Interviewer: Let's open on the patch of the target that the binder covers. The target is an antibiotic biosynthesis monooxygenase from Actinomycetota, and the binder is a nanobody. Here are the starting sequences.

Target: MDPLYLVAVIKPKAEGAATVREFLDSMIAATRDEDGCEMYDLVVGDDDPSTWLMIEKWSSREHWDAHMVTPHVAKGNEALAGLLREPTELRFYSAK

Starting binder: QVQLVETGGGLVQTGGSLRLSCKASGRTLIINTMGWFRQAPGKERDFVAKIMWQIGSTTYADSVKGRFTISRDNASNMVYLLMNNLKPEDTAVYYCAASRLWGLEVIREKYYNYWGQGTQVTVSS

Predicted starting complex, target first:
């Protein structure tokens, strides 16, 4: 079973950033308790500090699929509505 | 890397129904949202409906709510658009589209990375 690596690209509006950060803090805490979550870190780009990345590693794609249907992820659809410059982009990677 | 092929278009009378199908192939594991857009001659490509792949949550344009239904079959990588009570203003080329983006607001053409060739739907009076 191959691990899954991904980056979620999060682009908060300036006026929504504090609210987005507060939601993400609670989601991080919940997500790190999930089965198969090996890494779940919120970071900022040095070249574009207005863009935040969630750097993720999961034991398998199936673990991530389960994560995506949890209540704490589902709350994000409503909690972040109107607060992002663009919808969250999910980029998938494989280990080299 | 992702290919989308639409089928099911055609000519139908006002009040009739059609079901469009879209088969996704290639690197489909990167798809988080699939949707349908339509373009009438001389107009911009407009949002019709989308479905969030993982949770099955759907969103519809106001002009089609209650008449159109988007659904998916994850096992076959298929997305469907059931169009009921069709009207002449529904006449357009319908495009299947797919996105890496996730969220309720994935409803604009620019958010979709992959597009099918389109299928013509013509609704006669």
């Amino acid at each position: 079973m191959d691990p899954l690596y991904l980056v979620a690209v999060i682009k908060p509006k300036a006026e929504g950033a504090a609210t987005v950060r507060e939601f993400l803090d609670s989601m991080i805490a919940a997500t790190r308790d999930e089965d198969g979550c090996e890494m779940y870190d919120l970071v900022v780009g040095d070249d574009d500090p207005s863009t935040w990345l969630m750097i993720e590693k999961w034991s398998s794609r199936e673990h991530w699929d389960a994560h995506m249907v949890t209540p704490h992820v589902a709350k994000g659809n409503e909690a972040l509505a109107g607060l992002l410059r663009e919808p969250t982009e999910l980029r998938f990677y494989s280990a080299k | 890397q992702v290919q989308l092929v639409e089928t099911g278009g055609g000519l139908v009378q006002t009040g009739g129904s059609l079901r469009l199908s879209c088969k996704a192939s290639g690197r489909t594991l990167i798809i988080n949202t699939m949707g349908w857009f339509r373009q009438a001659p001389g107009k911009e490509r407009d949002f019709v409906a989308k479905i969030m792949w993982q949770i099955g949550s759907t969103t519809y344009a106001d002009s089609v709510k209650g008449r159109f239904t988007i659904s998916r079959d994850n096992a076959s990588n298929m997305v469907y658009l059931l169009m009921n009570n069709l009207k002449p203003e529904d006449t357009a080329v319908y495009y299947c589209a797919a996105s890496r983006l996730w969220g309720l607001e994935v409803i604009r053409e620019k958010y979709y990375n992959y597009w099918g060739q389109g299928t013509q739907v013509t609704v006669s009076s």

What does that patch look like?

Designer: It has three parts. One face of a helix runs from R61 to E78 and offers W64, M68, V69, V73, A74 and N77. Beside it lies a strand, E89 to F92. A loop, R85 to T88, leads into that strand and carries the acidic E86. So the surface is largely greasy, with charges around it. The binder covers it with its three CDRs, and numbering simply runs along each chain. The structures are all predicted, and every verdict on binding is inferred from them, not measured.

Interviewer: Start in CDR1, where the binder's N32 lies against the target's L90. What does N32Y do?

Designer: The mutant is a much poorer predicted binder, so the parent sequence stands. Asparagine makes a small contact with L90, whereas with tyrosine the model no longer settles on a trustworthy arrangement. Perhaps the bulky ring is too large for this spot, but without a reliable pose that stays a guess.

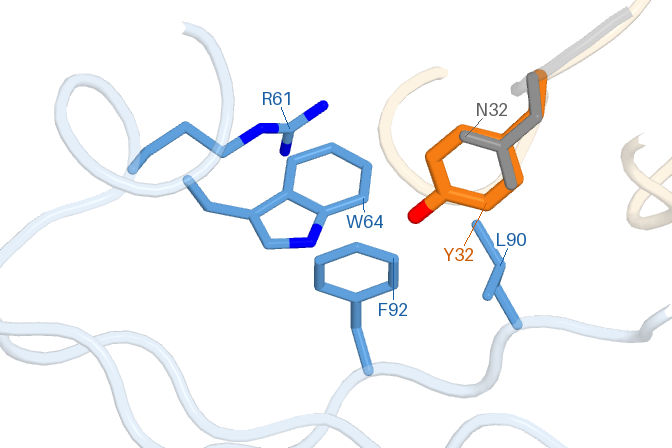
N32Y in close-up, with the old side chain gray, the new one orange, and the target's R61, W64, L90 and F92 blue. Only one of the repeated predictions is pictured each time, with dashes for its possible hydrogen bonds; the discussion ignores those that don't recur across predictions.

Interviewer: Nearby, the binder's L29 touches R61 of the target. What about L29D?

Designer: This replacement gives a poorer predicted binder and is dropped. Leucine rests against R61, and its backbone hydrogen-bonds to the same residue. In the mutant both contacts vanish, leaving D29 with only a faint touch on F92. N32 gains a hydrogen bond to the backbone of L90, which doesn't make up for it. The likely cost is the greasy side chain, since the aspartate forms no charge pair with R61.

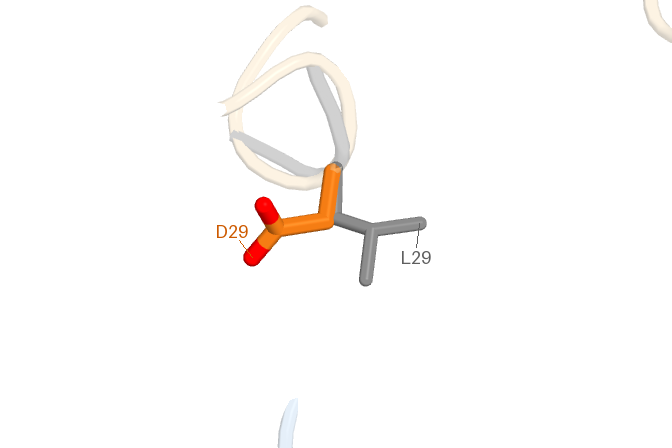
L29D in close-up, the old binder laid onto the new pose, with no target residue close enough to be drawn.

Interviewer: In CDR2, Q54 sits on W64 and M68 of the target's helix. How does Q54R fare?

Designer: It is a poorer predicted binder, and the parent sequence keeps its glutamine. The arginine still packs against W64 and reaches F92, but it loses M68 and comes close to the target's R61. Two positive charges side by side probably count against it.

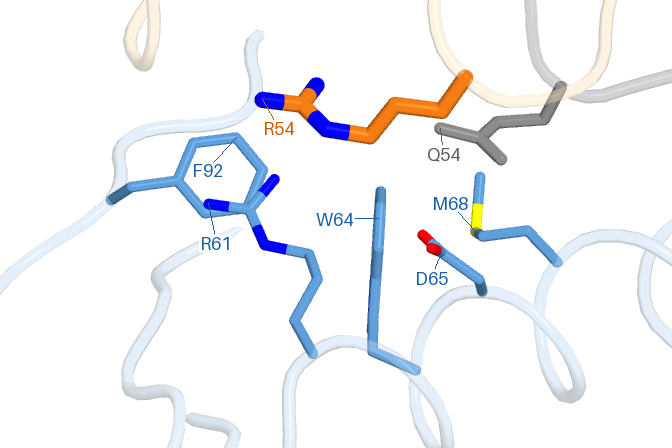
Q54R in close-up, with R61, W64, D65, M68 and F92 of the target.

Interviewer: And in CDR3, where R100 pairs with L90 backbone to backbone: R100T?

Designer: A poorer predicted binder again, so R100 stays. The contacts don't explain why. The threonine keeps the backbone pairing and adds a hydrogen bond and packing to E89, while N32 also gains a bond to the backbone of L90. On paper the mutant touches more, yet it ranks lower.

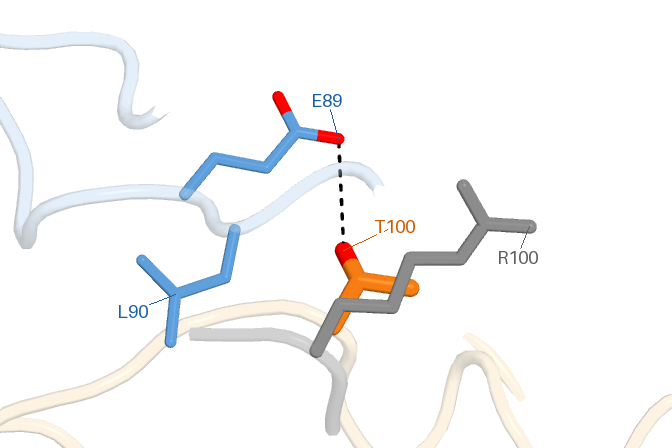
R100T in close-up, beside E89 and L90 of the target.

Interviewer: Same position, an aromatic side chain this time: R100F?

Designer: Much poorer as a predicted binder, and also set aside. The model finds no dependable pose for it, so there are no new contacts to interpret. Phenylalanine swaps a charged side chain for a greasy ring, which may suit this spot badly.

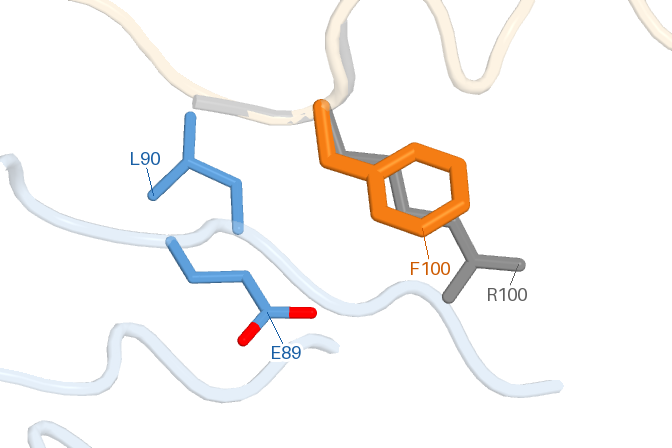
R100F in close-up, the mutant laid onto the earlier pose, with E89 and L90 of the target.

Interviewer: Back to CDR2, where I55 packs against V69 on the helix. What does I55M change?

Designer: It makes a better predicted binder and becomes the parent sequence. Isoleucine touches V69; methionine touches A74 instead. The position stays greasy, and the longer, more flexible side chain probably finds a better fit along the helix.

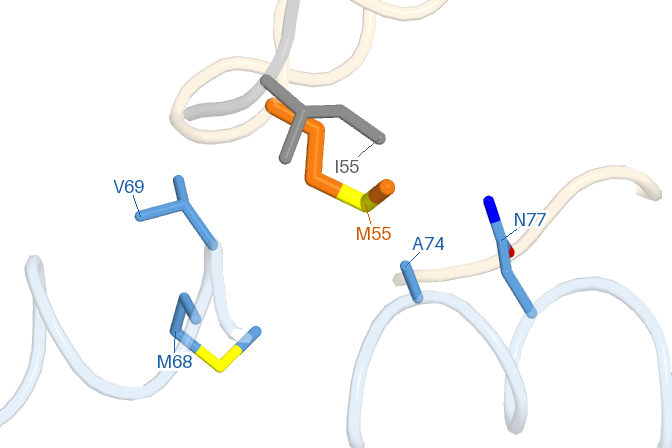
I55M in close-up, with M68, V69, A74 and N77 of the target.

Interviewer: W102 in CDR3 covers M68, V73, N77 and L90, and its backbone pairs with T88. Does W102M hold up?

Designer: No, it is a much poorer predicted binder, and the tryptophan remains. Methionine keeps M68, L90 and the backbone bond, and adds packing on T88, but loses V73 and N77. Contacts elsewhere go too: I30 with F92, and both M52 and L104 with N77. A plausible reason is that methionine can't cover as much surface as the large aromatic side chain.

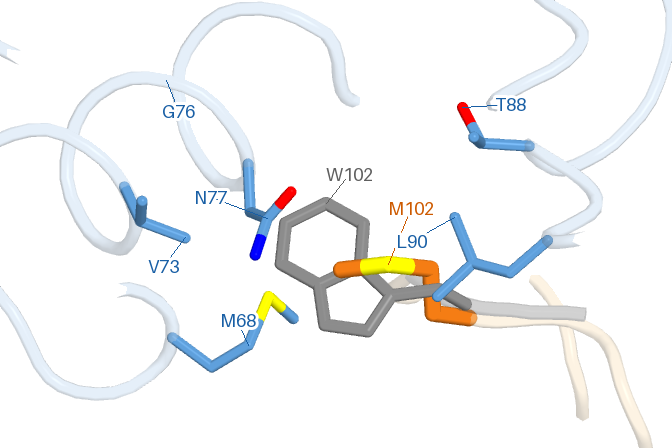
W102M in close-up, with M68, V73, G76, N77, T88 and L90 of the target.

Interviewer: Return to position 54 and shorten the side chain: Q54N?

Designer: The mutant is a poorer predicted binder, so glutamine stays. Locally nothing looks wrong: asparagine still packs on W64 and M68 and gains a hydrogen bond to D65. The one recorded loss is I30's contact with F92, some way off. That may matter, but the contacts don't settle it.

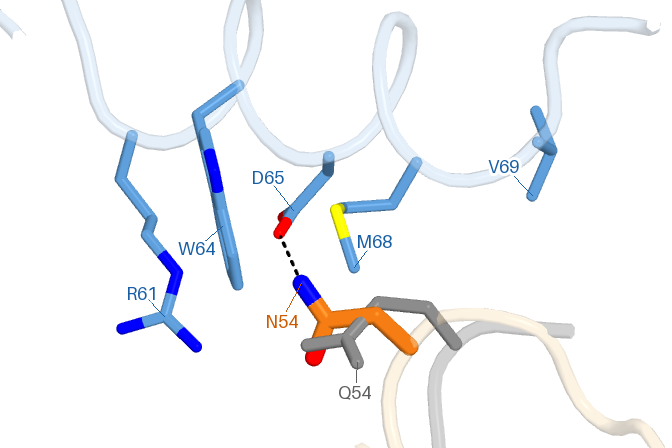
Q54N in close-up, with R61, W64, D65, M68 and V69 of the target.

Interviewer: L104, also in CDR3, packs on N77 and bonds to it through its backbone. What of L104H?

Designer: As a predicted binder it is about equal to the parent sequence, which is kept. The backbone bond to N77 survives, while the side chain shifts its packing from N77 to A81. The unchanged backbone bond may be why the swap matters so little.

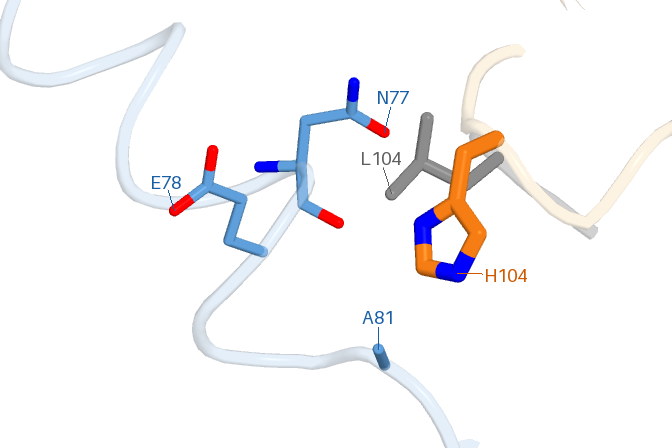
L104H in close-up, with N77, E78 and A81 of the target.

Interviewer: L101 leans on P87 and E89 in the target's loop and strand. How about L101R?

Designer: It is a far better predicted binder and becomes the parent sequence. Leucine only packs there. Arginine packs on E86, P87, T88 and E89, forms a salt bridge with E86, and hydrogen-bonds to the backbone of P87. Y111 also picks up E86, while W102 loses L90. A positive charge beside acidic residues is the likely source of the gain.

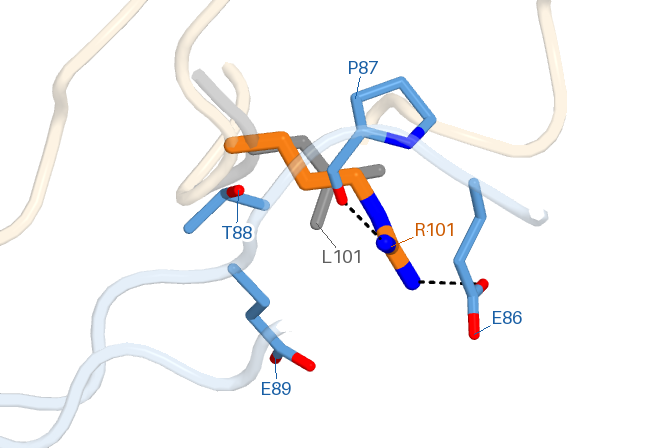
L101R in close-up, with E86, P87, T88 and E89 of the target.

Interviewer: With M55 and R101 now in place, try Q54R once more?

Designer: This time there is no real change in predicted binding, and the parent sequence stays. Glutamine now packs on W64, D65 and M68 and hydrogen-bonds to D65. Arginine keeps that packing and forms a salt bridge with D65, yet still sits near R61. The attraction and the repulsion may roughly cancel.

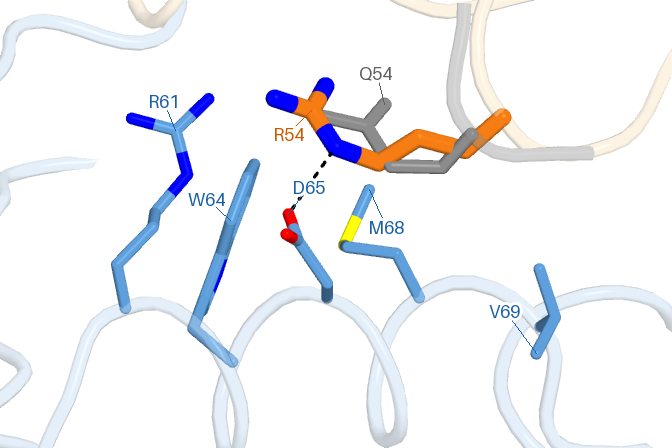
Q54R in close-up on the newer parent, with R61, W64, D65, M68 and V69 of the target.

Interviewer: I31 in CDR1 has no steady contact with the target. Does I31S matter?

Designer: Hardly: the mutant predicts as well as the parent sequence, which is retained. Serine makes no steady contact either, though neighboring N32 gains packing on F92. A side chain that doesn't touch the target probably has little to lose.

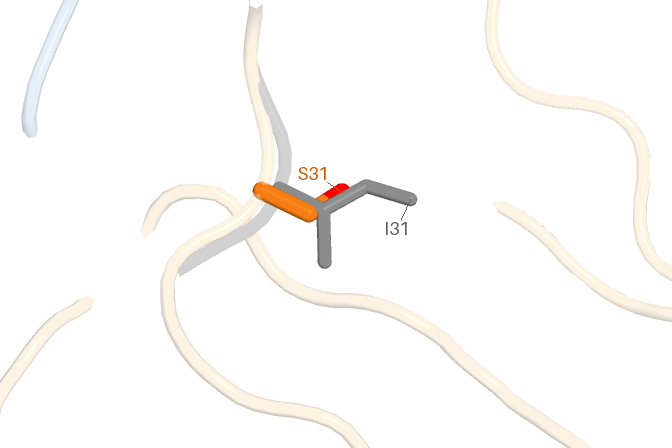
I31S in close-up, with no target residue close enough to be drawn.

Interviewer: What if the tryptophan becomes an acid, W102D?

Designer: That is a poorer predicted binder, and it goes no further. The backbone bond to T88 remains, but all the side chain's packing on M68, V73 and N77 disappears. M52 also loses N77, while L104 gains E78. A small charged group is a poor substitute for a ring on a greasy surface, though the contacts don't say why the drop is milder than with methionine.

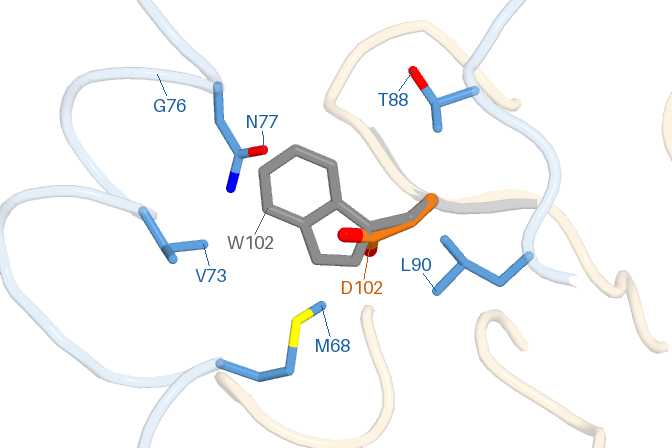
W102D in close-up, with M68, V73, G76, N77, T88 and L90 of the target.

Interviewer: And a subtle swap, L104I?

Designer: Predicted binding is essentially level, so the parent sequence carries on with leucine. Isoleucine keeps both the packing and the backbone bond to N77, and E105 adds a touch on A81. The two side chains are alike in size and greasiness, which fits the result.

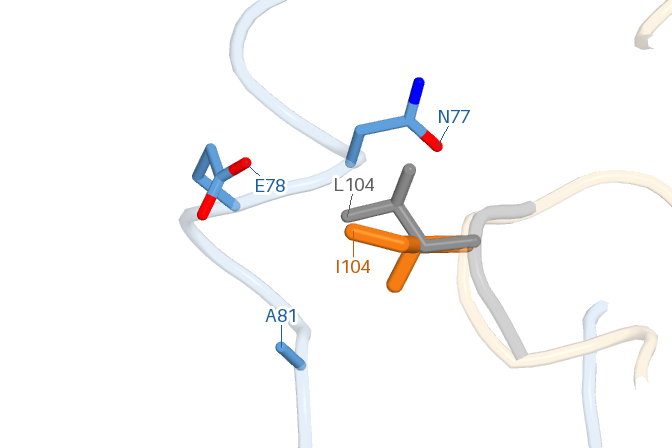
L104I in close-up, with N77, E78 and A81 of the target.

Interviewer: Position 32 again, with a longer amide: N32Q?

Designer: It is a better predicted binder and becomes the parent sequence. The listed contact is the same before and after, packing on L90, so the contacts don't account for the gain. Glutamine keeps the amide and adds a little length, which may improve the fit.

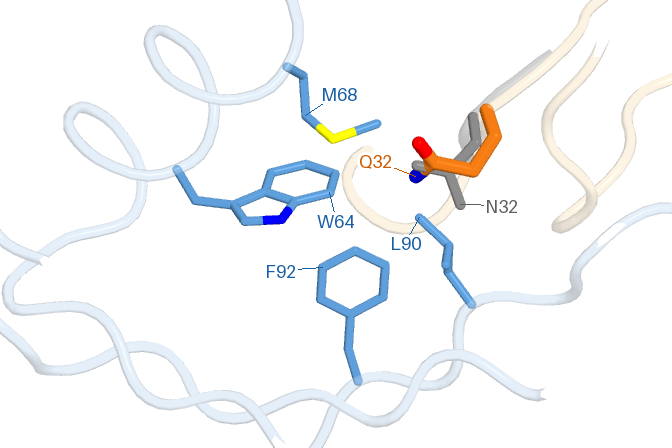
N32Q in close-up, with W64, M68, L90 and F92 of the target.

Interviewer: One more at the tryptophan: W102P?

Designer: A much poorer predicted binder, so W102 stays. Proline keeps M68 and touches L90, but loses V73, G76, N77 and the backbone bond to T88. Around it, M52 and L104 let go of N77, and R101 loses a salt bridge with E89. Q54 gains a hydrogen bond to D65 and L104 gains E78, without rescuing the mutant. Losing the broad aromatic side chain probably hurts most.

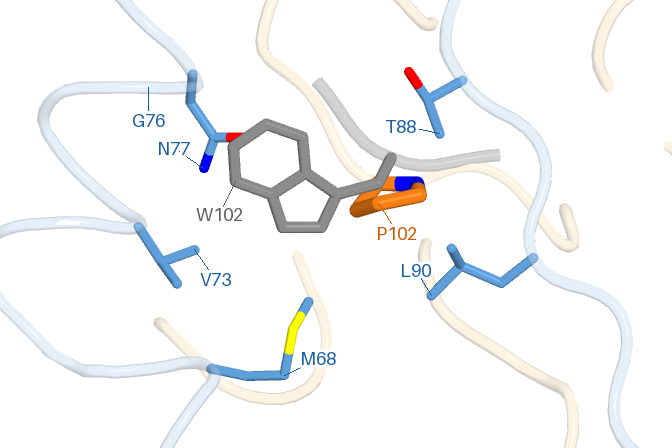
W102P in close-up, with M68, V73, G76, N77, T88 and L90 of the target.

Interviewer: Which sequence stands at the end?

Designer: The one carrying I55M, L101R and N32Q. It is a far better predicted binder than the starting sequence, and its modelled interface is confident.

Final binder: QVQLVETGGGLVQTGGSLRLSCKASGRTLIIQTMGWFRQAPGKERDFVAKIMWQMGSTTYADSVKGRFTISRDNASNMVYLLMNNLKPEDTAVYYCAASRRWGLEVIREKYYNYWGQGTQVTVSS

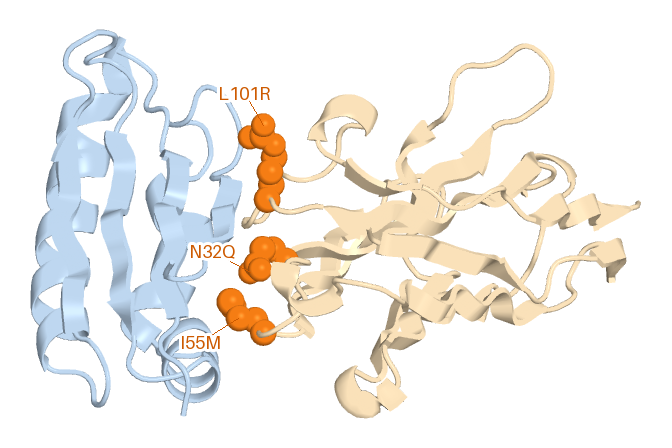
The whole final complex, target pale blue and binder pale orange, with the side chains that differ from the start as orange spheres.

Interviewer: So what does this target want from a binder?

Designer: The predictions favor a large aromatic side chain at 102, lying over M68, V73 and N77; methionine, aspartate and proline all fall short. At 101 they favor a positive charge, which meets E86 and E89 where leucine can only pack. Position 55 suits a greasy side chain against the helix, methionine over isoleucine. Position 29 favors leucine beside R61, and aspartate is best avoided.

At 32 a modest amide works, glutamine ahead of asparagine, while tyrosine is to be avoided. At 54 glutamine is the safe choice: asparagine is poorer, and arginine is poorer in one parent sequence and neutral in a later one. Arginine at 100 is worth keeping, since threonine and phenylalanine both do worse, though the contacts don't show why. Positions 31 and 104 tolerate the changes tried, with 104 holding N77 through its backbone each time it is swapped.